The target was a glutaredoxin from Brevibacillus: MANTVIIYTQTTCGPCQEEKMWLTSQQVAFEDRDIRKNDAYFQEAISLGASMTPVTLIKKEDGEDIIIHGFDKEALKEALSL

The starting binder was a nanobody: QVQLQESGGGLVQAGGSLRLSCAASGSIDDDDVMGWYRQAPGKEREFVAAIYSEGITAYADSVKGRFTISRDNAKNTVYLQMNSLKPEDTAVYYCAVWNFLNPRERYWGQGTQVTVSS

In silico complex, binder last:
Amino acid sequence: MANTVIIYTQTTCGPCQEEKMWLTSQQVAFEDRDIRKNDAYFQEAISLGASMTPVTLIKKEDGEDIIIHGFDKEALKEALSL
Amino acid sequence: QVQLQESGGGLVQAGGSLRLSCAASGSIDDDDVMGWYRQAPGKEREFVAAIYSEGITAYADSVKGRFTISRDNAKNTVYLQMNSLKPEDTAVYYCAVWNFLNPRERYWGQGTQVTVSS
């Protein structure tokens, strides 16, 4: 099952780097959207209810989108069936 | 610590314009975002607009195209230009400073009343 994984980040965000390293170690492809580099990414993060980074949006092919706030390994494992 | 002082609120007729200002005192760094929220009586405080020091912005859908946020970094001051005002824009407008790297440190001003009459 193919999911789309988008992570909203900032360059200086330690937990963002930790999440990306962990996702890479799990061989999960993702798109990194730095909220400080593009108005559209900042707008998207705000629209998702972000008050922190990272925020992870998982788009399921056959289900509702999942939004995870912060680097929450257990939530990520559940959403990605890892 | 950051203290915020809003100004520019008032009474205006529908279709009119108003400009809010918010001056921050204390330490503001480049990672802080400044912005505006608003709260109408009996409703939750809602996001209006935000801006980073480099000019990256976001707006609530309800104000896009009518409101413009801007920032003077030298004065640590944020502005909200409100055009084409509607009665539903009536609220207390709060200036805020926060940081997406540390969400527990959000600072609020005292609020300024904006009233839009028909």

Residues are numbered sequentially along each chain, not by an antibody scheme. The site combined the target's helical residues D39, F42, Q43 and I46 with loop residues Q10, T12, C13, I35 to N38 and A50 to T53. The binder's V33, A50, Y52, I56 and A58 gathered around target F42, while its D31 and E54 formed salt bridges with target R36. From CDR3, F100 and L101 lay against the target's loops. All structures and binding outcomes here were computed, not measured.

The first mutation, F to V at position 100, made the binder far less sticky in the prediction. The phenylalanine had touched target I35, F42, I46 and A50 through T53, and shared a backbone hydrogen bond with T53. The mutant had no reliable pose, probably because valine was too small to span that surface.

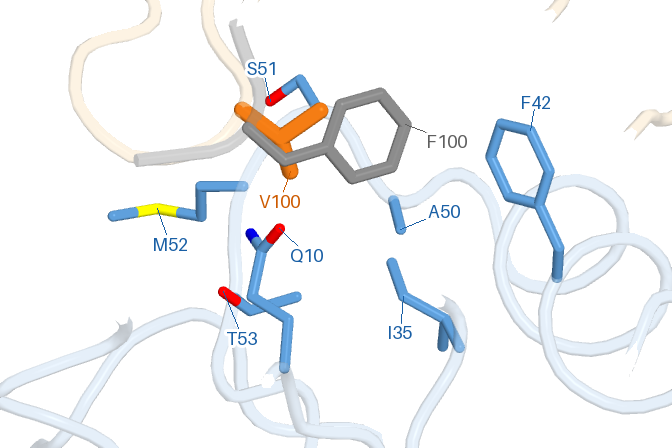
F to V at position 100 is shown by target I35, F42 and M52, with the old side chain gray, the new one orange and target residues blue. In every panel, a dashed line is a polar contact in that particular model; the discussion ignores those that don't recur across predictions.

Introduced together, Y to W at position 52 in CDR2 and F to I at position 100 severely impaired predicted binding. Y52 had rested against target R36 and F42. One ring grew while the other disappeared, and with no dependable placement of the binder, the effects could not be separated.

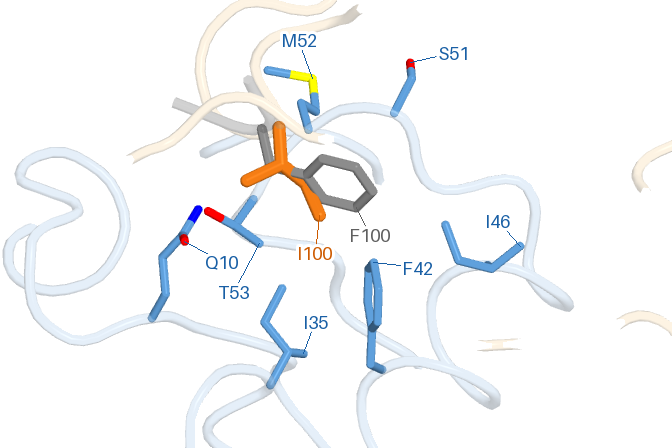
F to I at position 100 is shown near target I35, F42 and I46.

With T to A at position 57 in CDR2 and F to E at position 100, computed affinity was badly compromised. T57 had hydrogen-bonded through its backbone to target D39. No convincing complex emerged, plausibly because glutamate brought a charge into largely nonpolar surroundings.

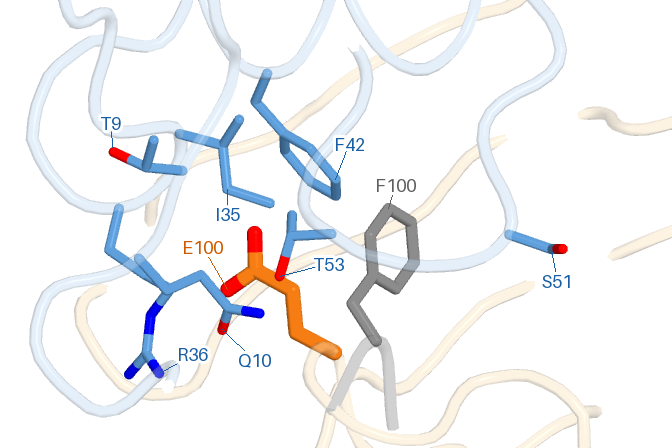
F to E at position 100, laid onto the earlier pose, is shown near target I35, F42 and T53.

Alone, T to A at position 57 was of little consequence for predicted binding. Alanine lost the hydrogen bond and only grazed target D39 and F42. Binder Y52 gained a hydrogen bond to target Q10, while F100 lost touch with I35 and T53. This tolerance implicated glutamate in the preceding mutant.

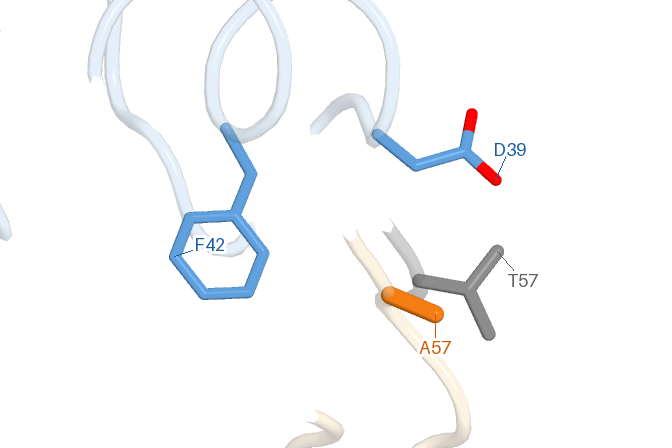
T to A at position 57 is shown beside target D39 and F42.

Two CDR2 mutations, A to V at position 50 and E to Q at position 54, left a much weaker binder in the model. Valine reached target I46 as well as F42, but neutral glutamine gave up the salt bridge to R36. Binder D30 and T57 also lost their hydrogen bonds. Either crowding or the missing charge could have been responsible.

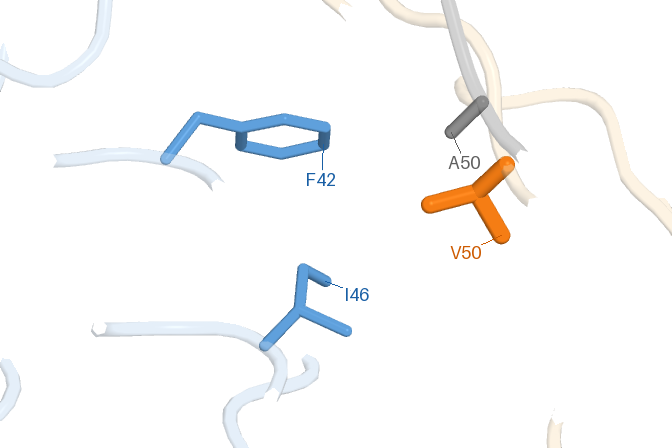
A to V at position 50 is shown with target F42 and I46.

S to K at position 53 in CDR2 made the binder about as sticky as before, by prediction. Serine had only brushed target R36 and lysine made no lasting contact, so little seemed to depend on this side chain.

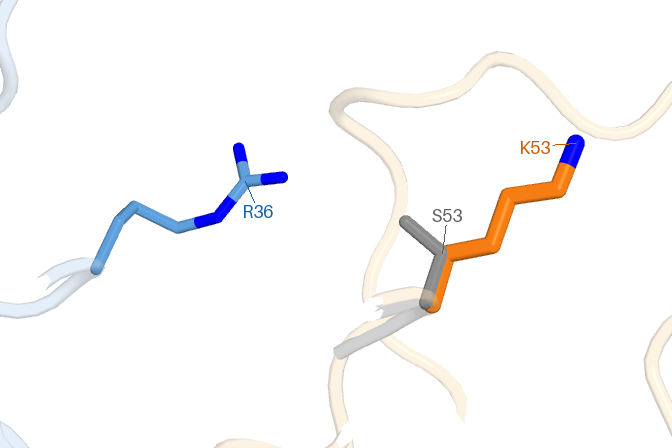
S to K at position 53 is shown near target R36.

Combining V to M at position 33 in CDR1 with E to Q at position 54 greatly impaired modelled binding. A longer side chain replaced the valine against target F42, the charge facing R36 was removed, and the pose became uncertain. Both mutants containing Q54 had fared badly, although neither isolated it.

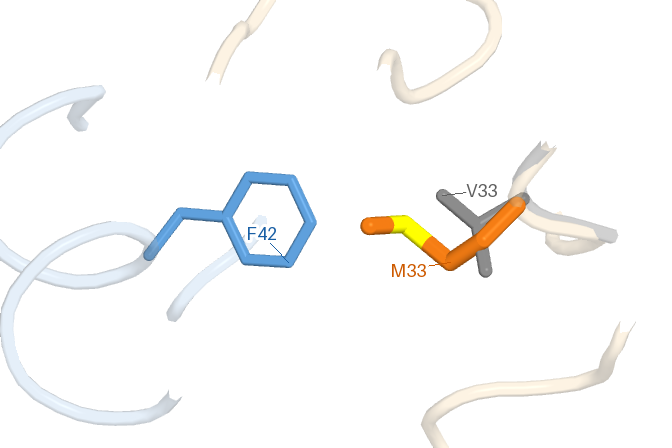
V to M at position 33, laid onto the earlier pose, is shown by target F42.

For Y to W at position 52 with G to K at position 55, expected affinity fell steeply. Binder G55 had scarcely met target D39, and no trustworthy pose remained. The larger ring may have fitted poorly, or CDR2 may have needed glycine's flexibility.

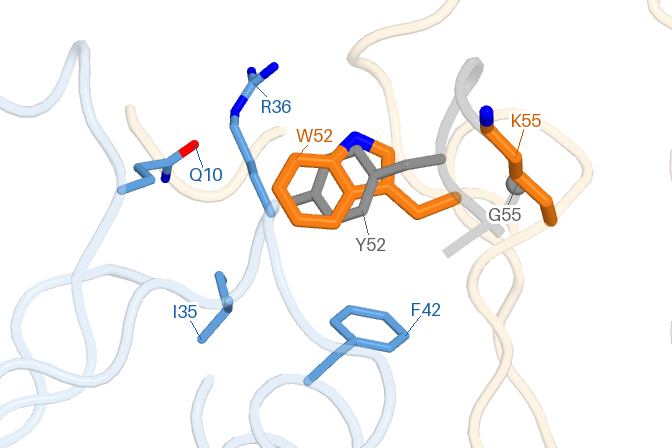
Y to W at position 52 and G to K at position 55 are shown with target Q10, R36 and F42.

T to S at position 57 with L to F at position 101 was a predicted gain, and this mutant became the working design. Serine kept the backbone bond to target D39, and phenylalanine covered Q10, T12 and C13 as leucine had. Binder F100 lost contact with I35 and T53. The contacts explained neither the gain nor which mutation supplied it.

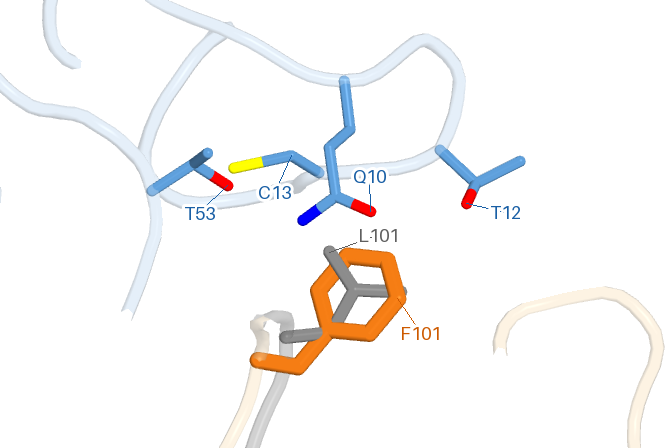
L to F at position 101 is shown against target Q10, T12 and C13.

V to I at position 33, with F back to L at position 101, gave a stronger predicted binder and was carried forward along with S57. Valine had by now barely reached target F42, whereas isoleucine, one carbon larger, packed against it. L101 kept the same partners, and F100 regained I35 and T53 but left F42. Better filling beside F42 plausibly helped, although the reversion may have contributed.

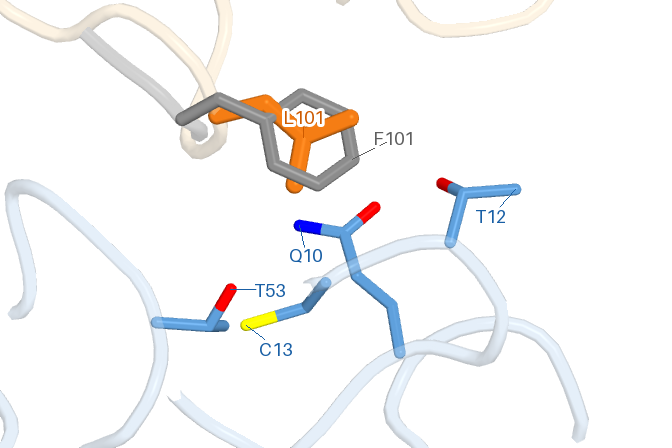
F to L at position 101 is shown against target Q10, T12 and C13.

Y to F at position 52 made the modelled binder less sticky. The ring still lay against target I35, R36 and F42, but binder S57 lost its bond to D39. Tyrosine's hydroxyl may have suited this partly polar site and helped to position CDR2.

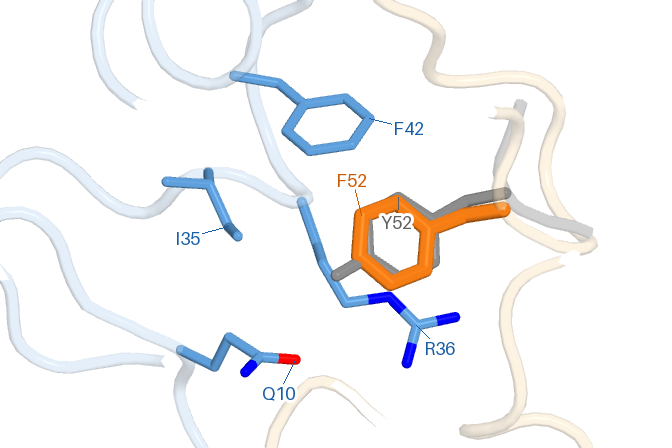
Y to F at position 52 is shown among target Q10, I35, R36 and F42.

Placed in the working design, D to N at position 30 in CDR1 and S to P at position 57 sharply impaired predicted binding. The original backbones had bonded to target R36 and D39 respectively, and the mutant found no reliable pose. Asparagine removed a charge near R36, while proline lacks an amide hydrogen and restricts the backbone. Either could have mattered.

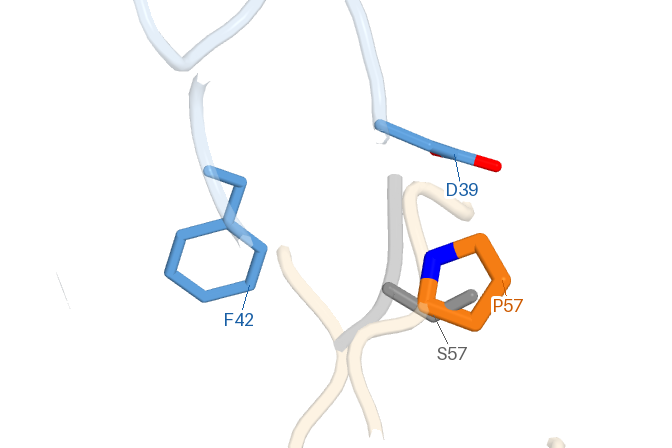
S to P at position 57, laid onto the earlier pose, is shown by target D39 and F42.

With A to R at position 58 in CDR2, computed affinity was heavily compromised. Alanine had sat against target F42 and Q43. Arginine formed a salt bridge with D39 and hydrogen bonds to the backbone of R36 and K37, but binder D30 and D31 lost their bonds to R36, and I33 left F42. The long side chain apparently won its contacts by displacing the binder.

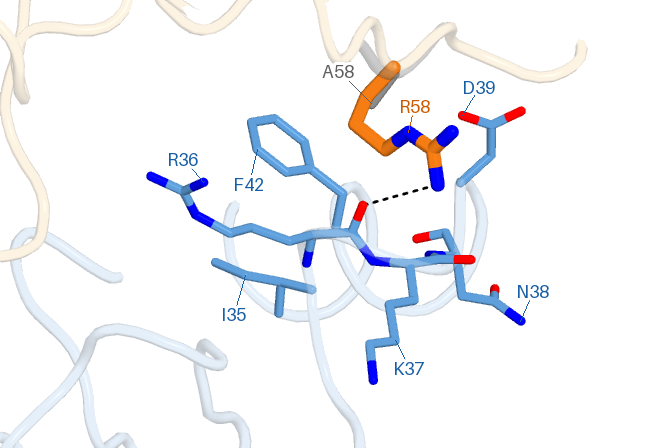
A to R at position 58 is shown with target R36, K37, D39 and F42, the old binder laid onto the new pose.

E to R at position 105 in CDR3 was a gain for predicted binding and joined the working design. Neither residue touched the target steadily, so contacts offered no explanation. The charge reversal may have acted on loop shape or on long-range attraction.

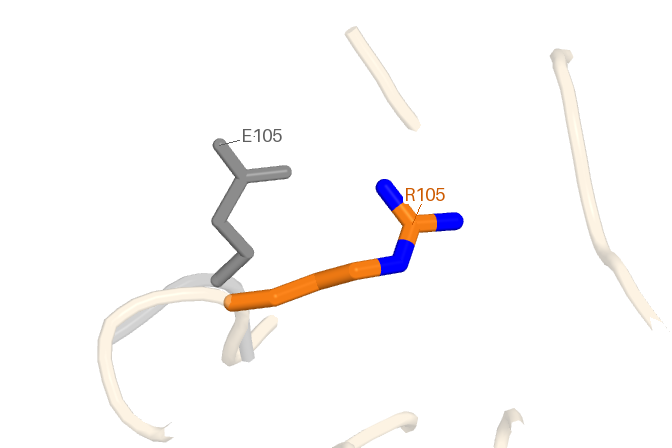
E to R at position 105 is shown with no target residue close enough to draw.

Y to R at position 52 with S to Y at position 57 left a far weaker binder by prediction, with no credible pose. Arginine replaced the ring lying on target I35, R36 and F42, and may have been repelled by R36. Added bulk near D39 could also have contributed.

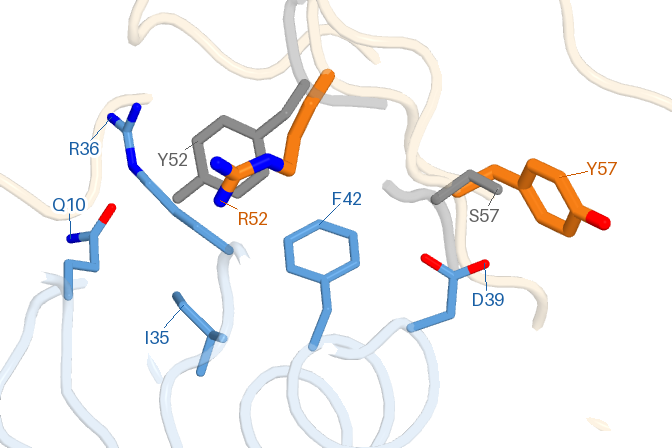
Y to R at position 52 and S to Y at position 57 are shown near target R36, D39 and F42.

By itself, Y to W at position 52 rendered the binder much less sticky in the model. Tryptophan kept target I35, R36 and F42 as partners, and binder S53 and E54 added contacts with R36, but F100 came away from T53. The larger ring probably fitted less well, which could also account for the earlier tryptophan mutants.

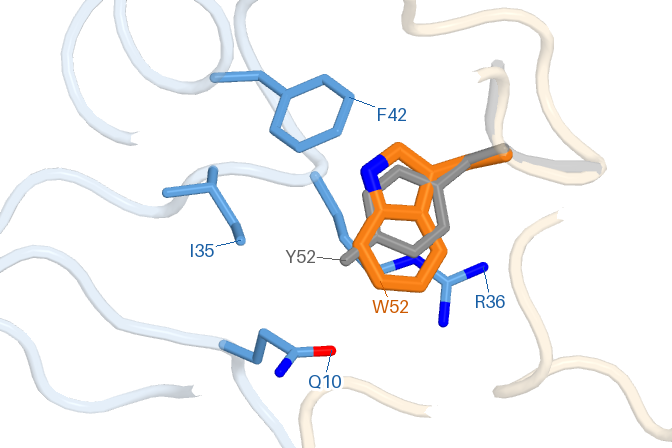
Y to W at position 52 is shown among target Q10, I35, R36 and F42.

Together, I to V at position 33 and Y to F at position 52 greatly impaired predicted binding. The ring kept its partners, but valine hardly reached target F42. The loss exceeded that from F52 alone, supporting a role for isoleucine, although the working design had since acquired R105.

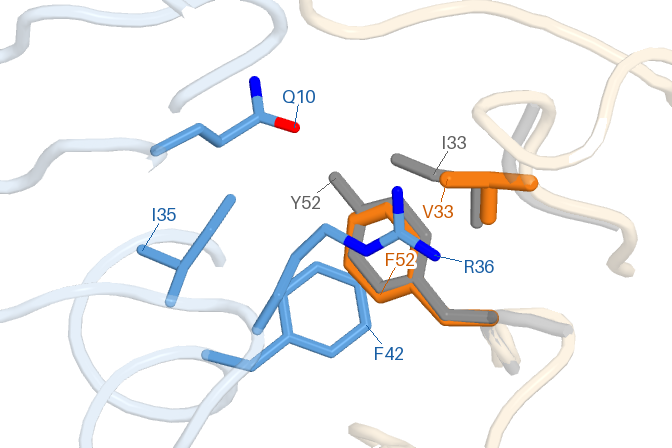
I to V at position 33 and Y to F at position 52 are shown with target I35, R36 and F42.

S to K at position 57 left expected affinity essentially unaltered, and serine was retained. Lysine preserved the backbone bond to target D39, but its positive charge brought no evident benefit near that aspartate.

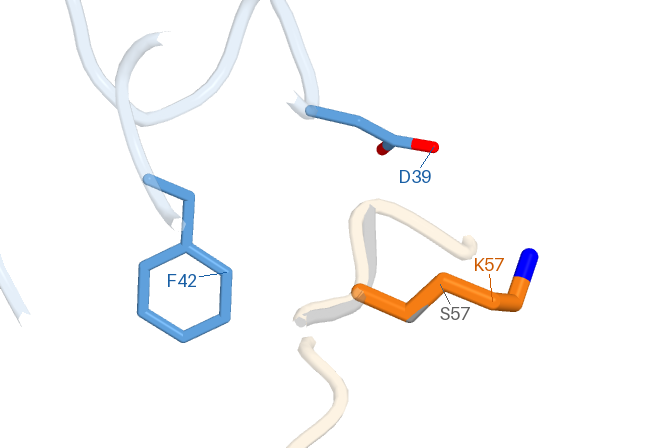
S to K at position 57 is shown beside target D39 and F42.

The best design carried V to I at position 33, T to S at position 57 and E to R at position 105. It had a confidently modelled interface and was predicted to bind far better than the starting nanobody.

Its sequence was: QVQLQESGGGLVQAGGSLRLSCAASGSIDDDDIMGWYRQAPGKEREFVAAIYSEGISAYADSVKGRFTISRDNAKNTVYLQMNSLKPEDTAVYYCAVWNFLNPRRRYWGQGTQVTVSS

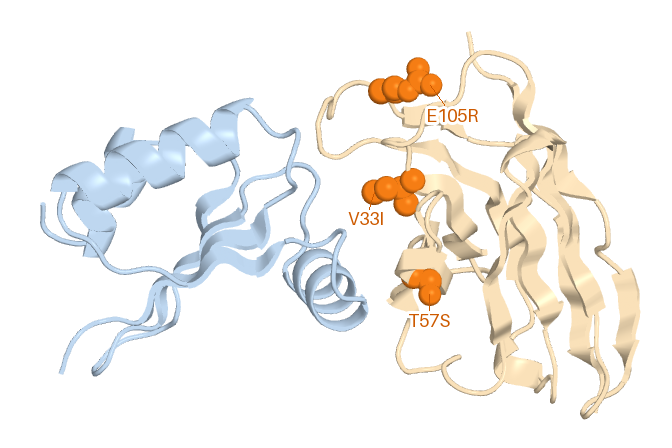
The whole final complex is shown with the target pale blue, the binder pale orange and the side chains that differ from the start as orange spheres.

Overall, the predictions favored a binder with phenylalanine at position 100, against target I35 and A50 to T53, and tyrosine at position 52, against I35, R36 and F42. Around target F42 they favored closely fitted nonpolar side chains, with alanine at binder position 58 and probably isoleucine at 33. The best design also kept acidic D31 and E54 facing target R36 and L101 over Q10, T12 and C13, although their individual worth was not established. Binder position 57 accepted alanine, serine, threonine or lysine, and arginine was preferred to glutamate at 105 without any steady contact. The predictions argued against smaller or charged residues at 100, phenylalanine or tryptophan at 52 and arginine at 58, and less conclusively against removing the acid at 54 or placing proline at 57.